The starting design was a nanobody modelled against an LptA/OstA family protein from an unclassified Rhizobium, with all three CDR loops resting on a site made mostly of strands. Every structure and binding change here was computed rather than measured.

Target: MRLARSLASLSFLAVLAAISSGAHAQTAEKKGFALSNNKPIQIESDNLELREQEKRALFDGNVKVVQGAMTLTSDHMIVYYKGKGNSLAAGGGDIDRIEVNGNVQVVSGTQSARGEEGNFDMRTELLTLSGKQVVLVDSGNVLTGCKLTVQMKSGQATMGNCGTGRVRILIDQQSNKSN

Starting nanobody: QVQLVESGGGLVQAGDSLRLSCAASGRTFSAFGMGWFRQALGKEREFVAVINWNGDTTYYTDSVKGRFTISRDNAKNTVYLQMNSLKPEDTAVYYCARADSLTSYGVPLPSEYDYWGQGTQVTVSS

In silico complex, binder last:
């Protein structure tokens, strides 16, 4: 007869629901594959060729780009920039876009992508990766195709098959529950 | 700082074949697409063929499709144009050019190319 008066259990369930709602305020920001002119970008390579008149920098061999949690690696890279050619990182040296080719890999947090060619376009805020096989891995989910397009701000991604194959996805539902 | 040197041109008869070669200097050959252009006497330079940096993608102008094949050997820093079933209309100076982008290919615009060879003459007699 007193068990129905354990409405405190229902109050605990409501508190648990509120706690779950509070968990929606995720503190983890998944930035995805994004580059910004608002923070320093670190670039390493075996060789660098600057073309100040054309506002381009060619990085050749073992290229590595780091900004925050985002890492990009490739065999070759061209940086196209605007403004004064004396500094790529200064306010007068904003990056317009980055092209890469050869063993392209991008990693950010739980996301990684691989392709043969890539472009980070600051004007359109798009990342594209392309190749015979492009692979995106995110928290155990695997997406395969030939052209990946990612909107850098939202993290929205699409994968194309280029008319000759099928887009494949593996969904790991157990990994998604750990949110 | 990149130099391109074409070779393999000459005088041939209609129906003959020629293979053009373009040797590139520098360490970055394998990073860039390569193209062949041609210019007949009194005419504008025109696009012939392009191949992307790793050789997987090729594009041709319509008048040479099925007759010409572009290829590359990155170990030798060389791009080739195999020209079969030559016609008098193929008579021109042929130029090798390097694309100015890592992902650009198949663009028929000379302004998309930053280094050019001196050219090699191909003459096809009827």
């Amino acid at each position: 007869m007193r068990l129905a008066r354990s409405l405190a259990s229902l109050s605990f369930l409501a508190v648990l629901a509120a706690i779950s709602s509070g968990a929606h305020a995720q503190t983890a920001e998944k930035k995805g594959f994004a580059l910004s002119n608002n923070k320093p970008i670190q670039i390493e390579s075996d060789n660098l060729e600057l073309r100040e008149q054309e506002k381009r920098a060619l990085f050749d061999g073992n290229v590595k780009v780091v900004q925050g949690a985002m890492t990009l690696t490739s065999d070759h890279m061209i940086v196209y920039y605007k403004g004064k050619g004396n500094s790529l990182a200064a306010g007068g040296g904003d990056i317009d876009r980055i092209e890469v080719n050869g063993n392209v890999q991008v990693v950010s947090g739980t996301q990684s992508a691989r392709g043969e060619e890539g472009n980070f376009d600051m004007r359109t805020e798009l990342l594209t990766l392309s190749g015979k096989q492009v692979v995106l891995v995110d928290s155990g989910n695997v997406l395969t195709g030939c052209k990946l397009t990612v909107q850098m701000k939202s993290g929205q991604a699409t994968m194309g098959n280029c008319g000759t194959g099928r887009v494949r996805i593996l969904i790991d539902q157990q990994s998604n529950k750990s949110n | 700082q990149v130099q391109l040197v074409e070779s393999g041109g000459g005088l041939v008869q209609a129906g003959d074949s020629l293979r053009l070669s373009c040797a590139a200097s520098g360490r970055t050959f394998s990073a860039f697409g390569m193209g062949w252009f041609r210019q007949a006497l009194g005419k504008e330079r025109e696009f012939v063929a392009v191949i992307n940096w790793n050789g997987d993608t090729t594009y041709y102008t319509d008048s040479v499709k099925g007759r010409f094949t572009i290829s590359r050997d990155n170990a030798k820093n060389t791009v080739y144009l195999q020209m079969n079933s030559l016609k008098p209309e193929d008579t021109a100076v042929y130029y090798c050019a390097r694309a100015d982008s890592l992902t650009s290919y198949g663009v028929p615009l000379p302004s998309e190319y930053d280094y050019w060879g001196q050219g090699t003459q191909v003459t096809v007699s009827s």

Numbering runs sequentially along each chain, not by an antibody scheme. In the binder's CDR1, Thr28, Ala31 and Phe32 covered target Leu58, Asp60, His76 and Ile78. In CDR2, Trp53 lay against target Asn101, Gly102, Glu116 and Glu117, while Asp56 paired with target Lys132. CDR3 placed Leu102 and Thr103 by target Glu99, and Asp114 formed a salt bridge with target Arg51.

## Design 1

Alanine 31 to phenylalanine, aspartate 56 to threonine, serine 101 to threonine and threonine 103 to glycine: predicted to be far looser than the start, which remained the incumbent. No reliable pose emerged. Crowding at target His76, or losing the bonds from binder Asp56 to target Lys132 and binder Thr103 to target Glu99, could have contributed.

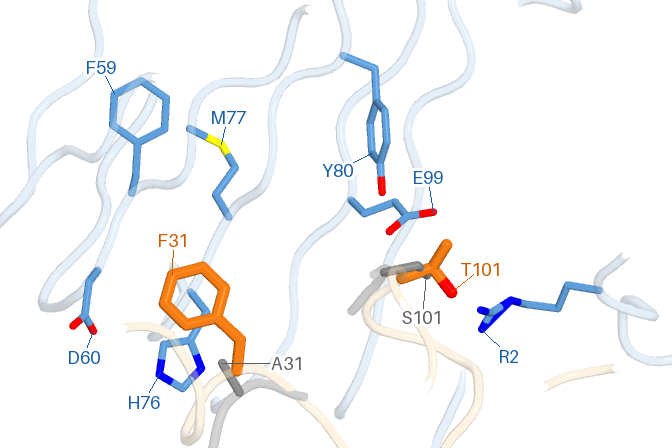
Binder alanine 31 to phenylalanine and serine 101 to threonine, old side chains gray and new orange, with target residues including His76, Tyr80 and Glu99 in blue. Dashes in these pictures mark polar contacts in a single prediction; the text goes by what most predictions agree on, which may be fewer bonds.

## Design 2

With valine 107 to proline, modelled engagement intensified, and this design became the incumbent. Neither residue made steady contact with the target, so contacts did not explain the gain. Proline may have stiffened CDR3 in a useful shape.

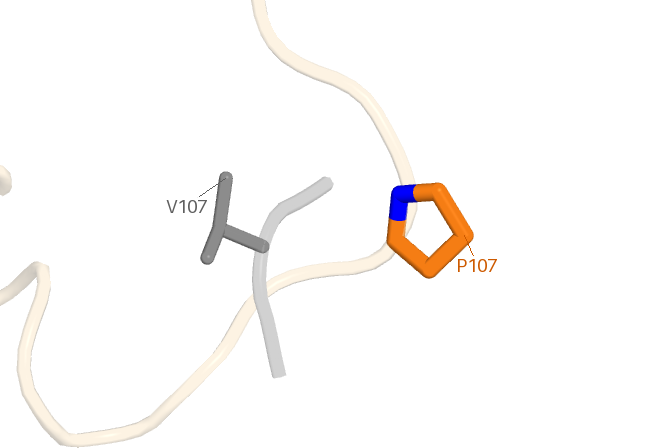
Binder valine 107 to proline, with no target residue close enough to draw.

## Design 3

For tryptophan 53 to tyrosine, predicted binding held about level, and the change was not kept. The smaller ring kept the same neighbours, trading a hydrogen bond to target Glu117 for bonds to Glu116 and the Gly102 backbone. Binder Asn52 picked up Glu117, while CDR1 lost contact with target Asn47 and Asp60. Gains and losses may have cancelled.

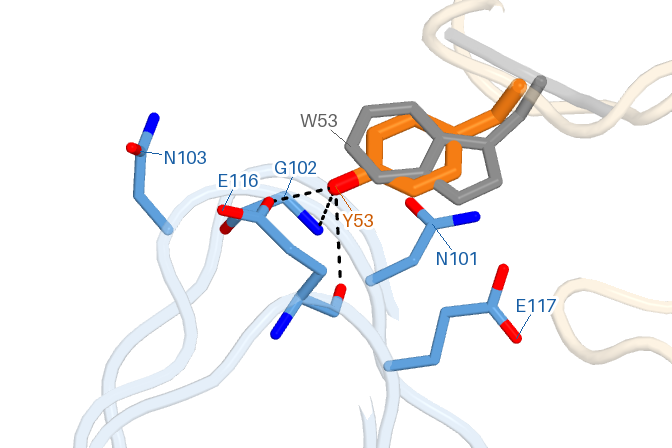
Binder tryptophan 53 to tyrosine, with target Asn101, Gly102, Glu116 and Glu117.

## Design 4

The arginine 98 to tyrosine design was expected to bind far more weakly than the incumbent. This CDR3 arginine had sat near the like charge of target Arg51, yet replacing it left no dependable pose. The contacts offered no explanation; perhaps the arginine supported the loop itself.

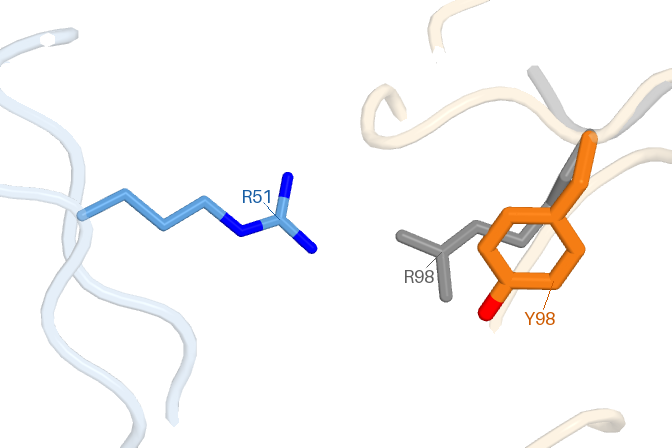
Binder arginine 98 to tyrosine, overlaid on the earlier pose beside target Arg51.

## Design 5

Leucine 102 to arginine: computed to be far looser than the incumbent. The CDR3 leucine had nestled between two target strands, His76 to Ile78 and Glu99 to Asn101, with backbone hydrogen bonds to Glu99 and Asn101. The variant could not be placed with confidence, suggesting that a long, charged side chain did not fit this seat.

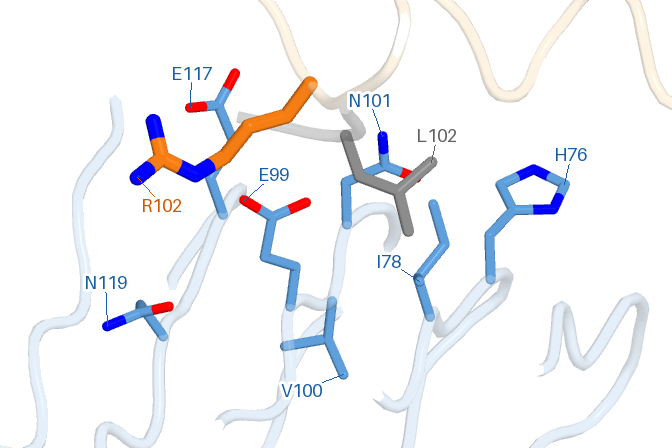
Binder leucine 102 to arginine, overlaid on the earlier pose among target His76, Ile78, Glu99 and Asn101.

## Design 6

With serine 104 to aspartate, predicted engagement faded sharply. The CDR3 serine had no steady target contact, and the variant had no settled pose, leaving the cause unclear. This spot near acidic target Glu117 may have needed a small, neutral residue.

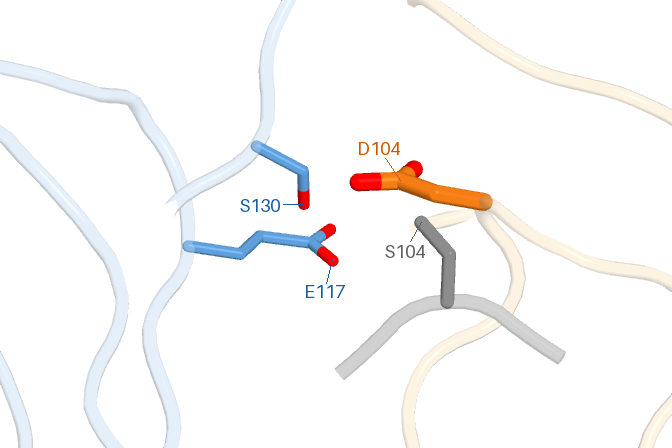
Binder serine 104 to aspartate, overlaid on the earlier pose near target Glu117 and Ser130.

## Design 7

For serine 101 to aspartate, threonine 103 to serine, serine 104 to arginine and glycine 106 to asparagine, modelled binding worsened greatly. Of these CDR3 residues, only Thr103 had made substantial contact, against target Glu99. No trustworthy pose remained. The new aspartate might have repelled that glutamate, but the four effects could not be separated.

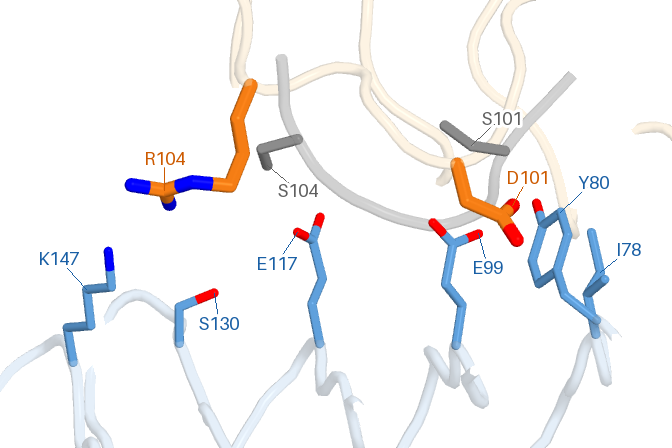
Binder serine 101 to aspartate and serine 104 to arginine, overlaid on the earlier pose with target Tyr80, Glu99 and Glu117.

## Design 8

The serine 30 to asparagine design was expected to bind about on par with the incumbent and was not carried forward. Both residues only grazed target His76, so this CDR1 position seemed to contribute little.

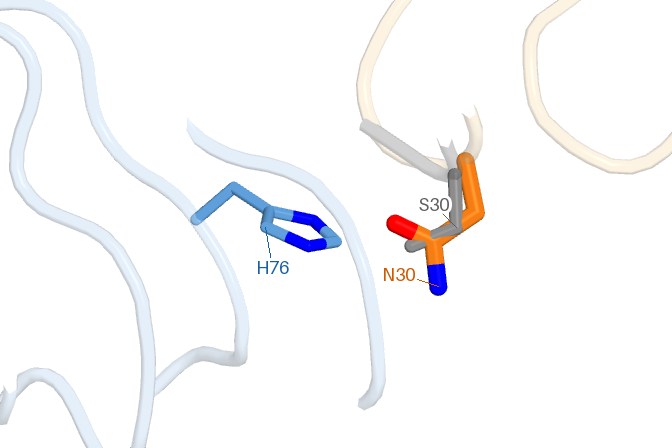
Binder serine 30 to asparagine, beside target His76.

## Design 9

Alanine 31 to tyrosine, tryptophan 53 to leucine, aspartate 56 to threonine and threonine 103 to histidine: predicted to be much looser than the incumbent. The pose became uncertain. Possible causes included added bulk against target His76 and Glu99, loss of the aromatic ring over target Gly102, and loss of the charge facing target Lys132.

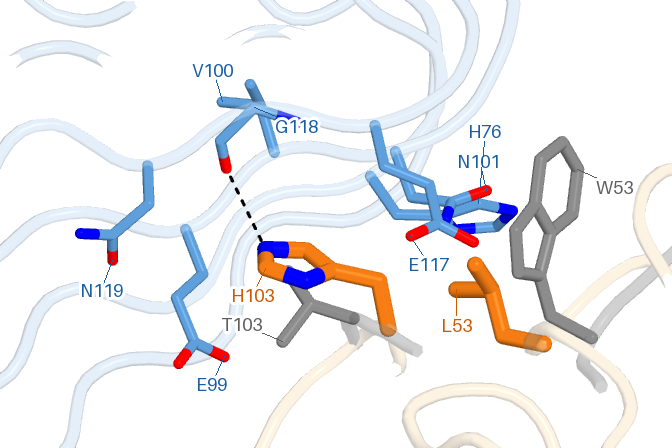
Binder tryptophan 53 to leucine and threonine 103 to histidine, with target Glu99, Asn101 and Glu117.

## Design 10

With threonine 28 to lysine, computed engagement faded. The lysine stayed against target Asp60 and gained a salt bridge to target Glu49. However, both it and binder Phe32 lost target Leu58, and binder Arg27 lost target Asn47. The new charge pair apparently did not repay the lost CDR1 packing.

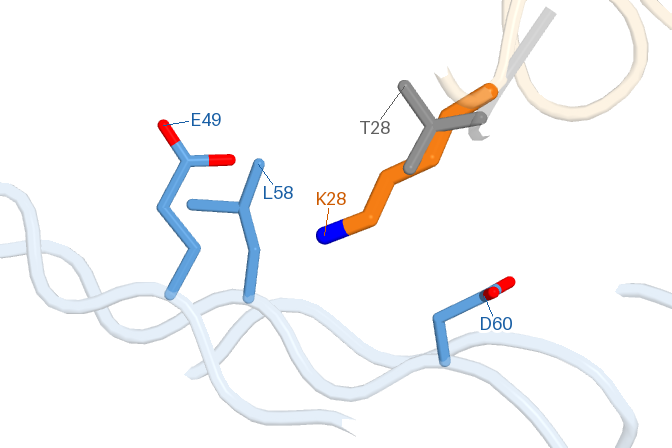
Binder threonine 28 to lysine, with target Glu49, Leu58 and Asp60.

## Design 11

For leucine 102 to valine, predicted binding worsened greatly. Valine kept the backbone hydrogen bonds to target Glu99 and Asn101 but no longer reached His76 and Met77. Together with the arginine result, this suggested that the position needed leucine's reach and shape as well as its hydrophobicity.

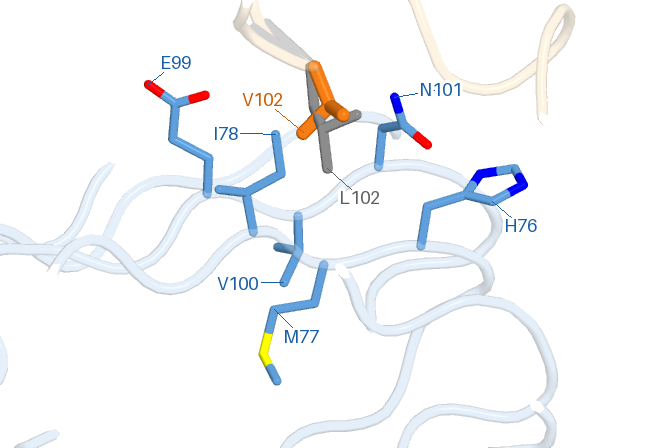
Binder leucine 102 to valine, with target His76 to Ile78 and Glu99 to Asn101.

## Design 12

The design combining alanine 31 to phenylalanine, asparagine 52 to leucine, leucine 102 to proline and threonine 103 to glycine was expected to bind far more weakly than the incumbent. It found no convincing pose. Proline lacks an amide hydrogen and may have disrupted backbone bonding to target Glu99 and Asn101, although that change was not tested alone.

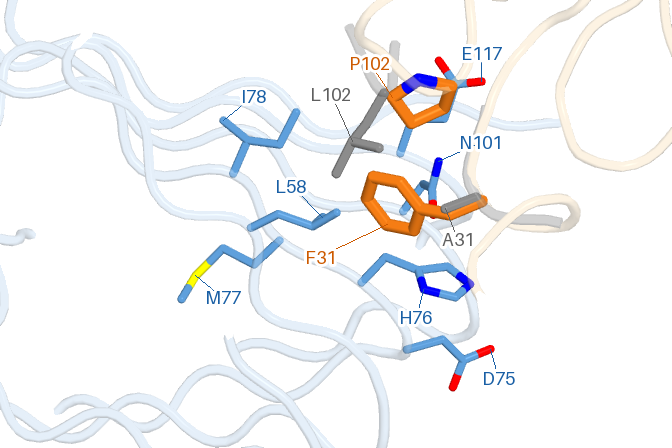
Binder leucine 102 to proline and alanine 31 to phenylalanine, overlaid on the earlier pose with target His76, Ile78 and Asn101.

## Design 13

Threonine 103 to isoleucine: predicted to be tighter, making this the new incumbent, with Pro107 retained. Isoleucine kept the contact with target Glu99 and extended to target Gly118, while binder Ser101 gained a hydrogen bond to Glu99. The larger branched side chain probably filled the space better and helped seat CDR3.

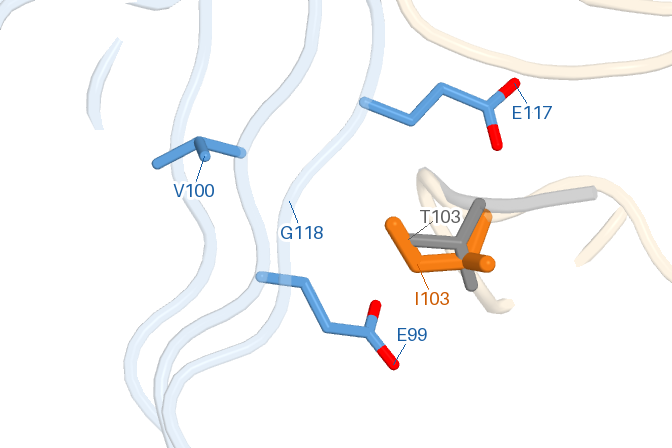
Binder threonine 103 to isoleucine, with target Glu99, Val100, Glu117 and Gly118.

## Design 14

With aspartate 56 to threonine, leucine 102 to threonine, isoleucine 103 to serine and serine 104 to arginine, modelled engagement fell steeply. No reliable pose survived. Two hydrophobic CDR3 residues had become smaller and polar, and binder Ser104, which in the incumbent now hydrogen-bonded to target Glu117, was gone. Any of the four changes could have mattered.

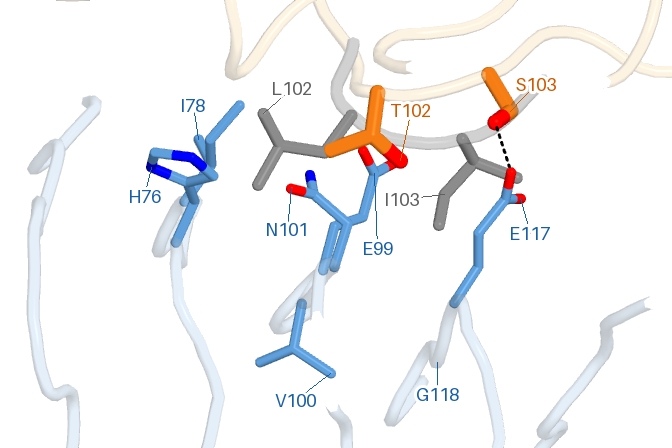
Binder leucine 102 to threonine and isoleucine 103 to serine, with target His76, Ile78, Glu99 and Gly118.

## Design 15

For tryptophan 53 to tyrosine, aspartate 56 to glycine, aspartate 100 to glutamate and glutamate 112 to glutamine, predicted binding improved, and all four were kept. Binder Tyr53 hydrogen-bonded to the backbone of target Gly102 and Glu116. Binder Gly56 exchanged the salt bridge to target Lys132 for a backbone hydrogen bond and removed a negative charge near Glu116.

In CDR3, the longer Glu100 formed a salt bridge with target Arg56, replacing backbone hydrogen bonds to that arginine and target Tyr80. Binder position 112 still made no steady contact, and binder Thr28 lost target Asp60. Better charge matching was a plausible explanation, since the tyrosine alone had earlier been neutral, but no single change could be credited.

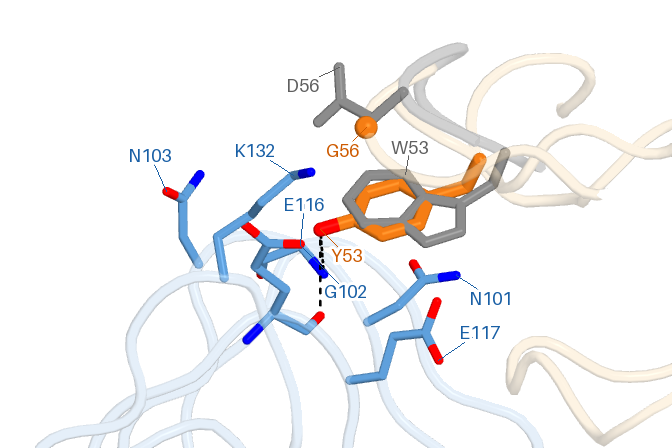
Binder tryptophan 53 to tyrosine and aspartate 56 to glycine, with target Gly102, Glu116, Glu117 and Lys132.

## What the predictions favored

Design 15 was the best overall, with a confidently modelled interface and far stronger predicted binding than the start. It carried Tyr53, Gly56, Glu100, Ile103, Pro107 and Gln112.

Final nanobody: QVQLVESGGGLVQAGDSLRLSCAASGRTFSAFGMGWFRQALGKEREFVAVINYNGGTTYYTDSVKGRFTISRDNAKNTVYLQMNSLKPEDTAVYYCARAESLISYGPPLPSQYDYWGQGTQVTVSS

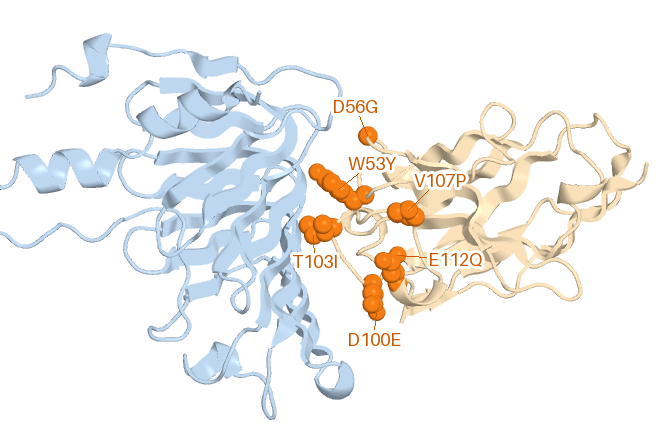
The whole final complex, target pale blue and binder pale orange, with side chains that differ from the start as orange spheres.

The predictions favored a binder centred on CDR3, with leucine at 102 spanning two target strands and isoleucine at 103 against target Glu99. Around that hydrophobic pair, neutral hydrogen-bonding residues met the target's acids: binder Ser101 and Tyr105 at Glu99, and binder Asn52 and Ser104 at Glu117. Arginine at 98 and proline at 107 were preferred, possibly for loop shape.

Further out, the favored binder kept Thr28, Ala31 and Phe32 over target Leu58, His76 and Ile78, and an aromatic ring able to hydrogen-bond at 53. Its acidic Glu100 and Asp114 faced target Arg56 and Arg51. The predictions argued against shortening or charging binder Leu102, and against aspartate at 104 or lysine at 28. Large rings at 31 and glycine or serine at 103 also looked worth avoiding, though these appeared only alongside other changes.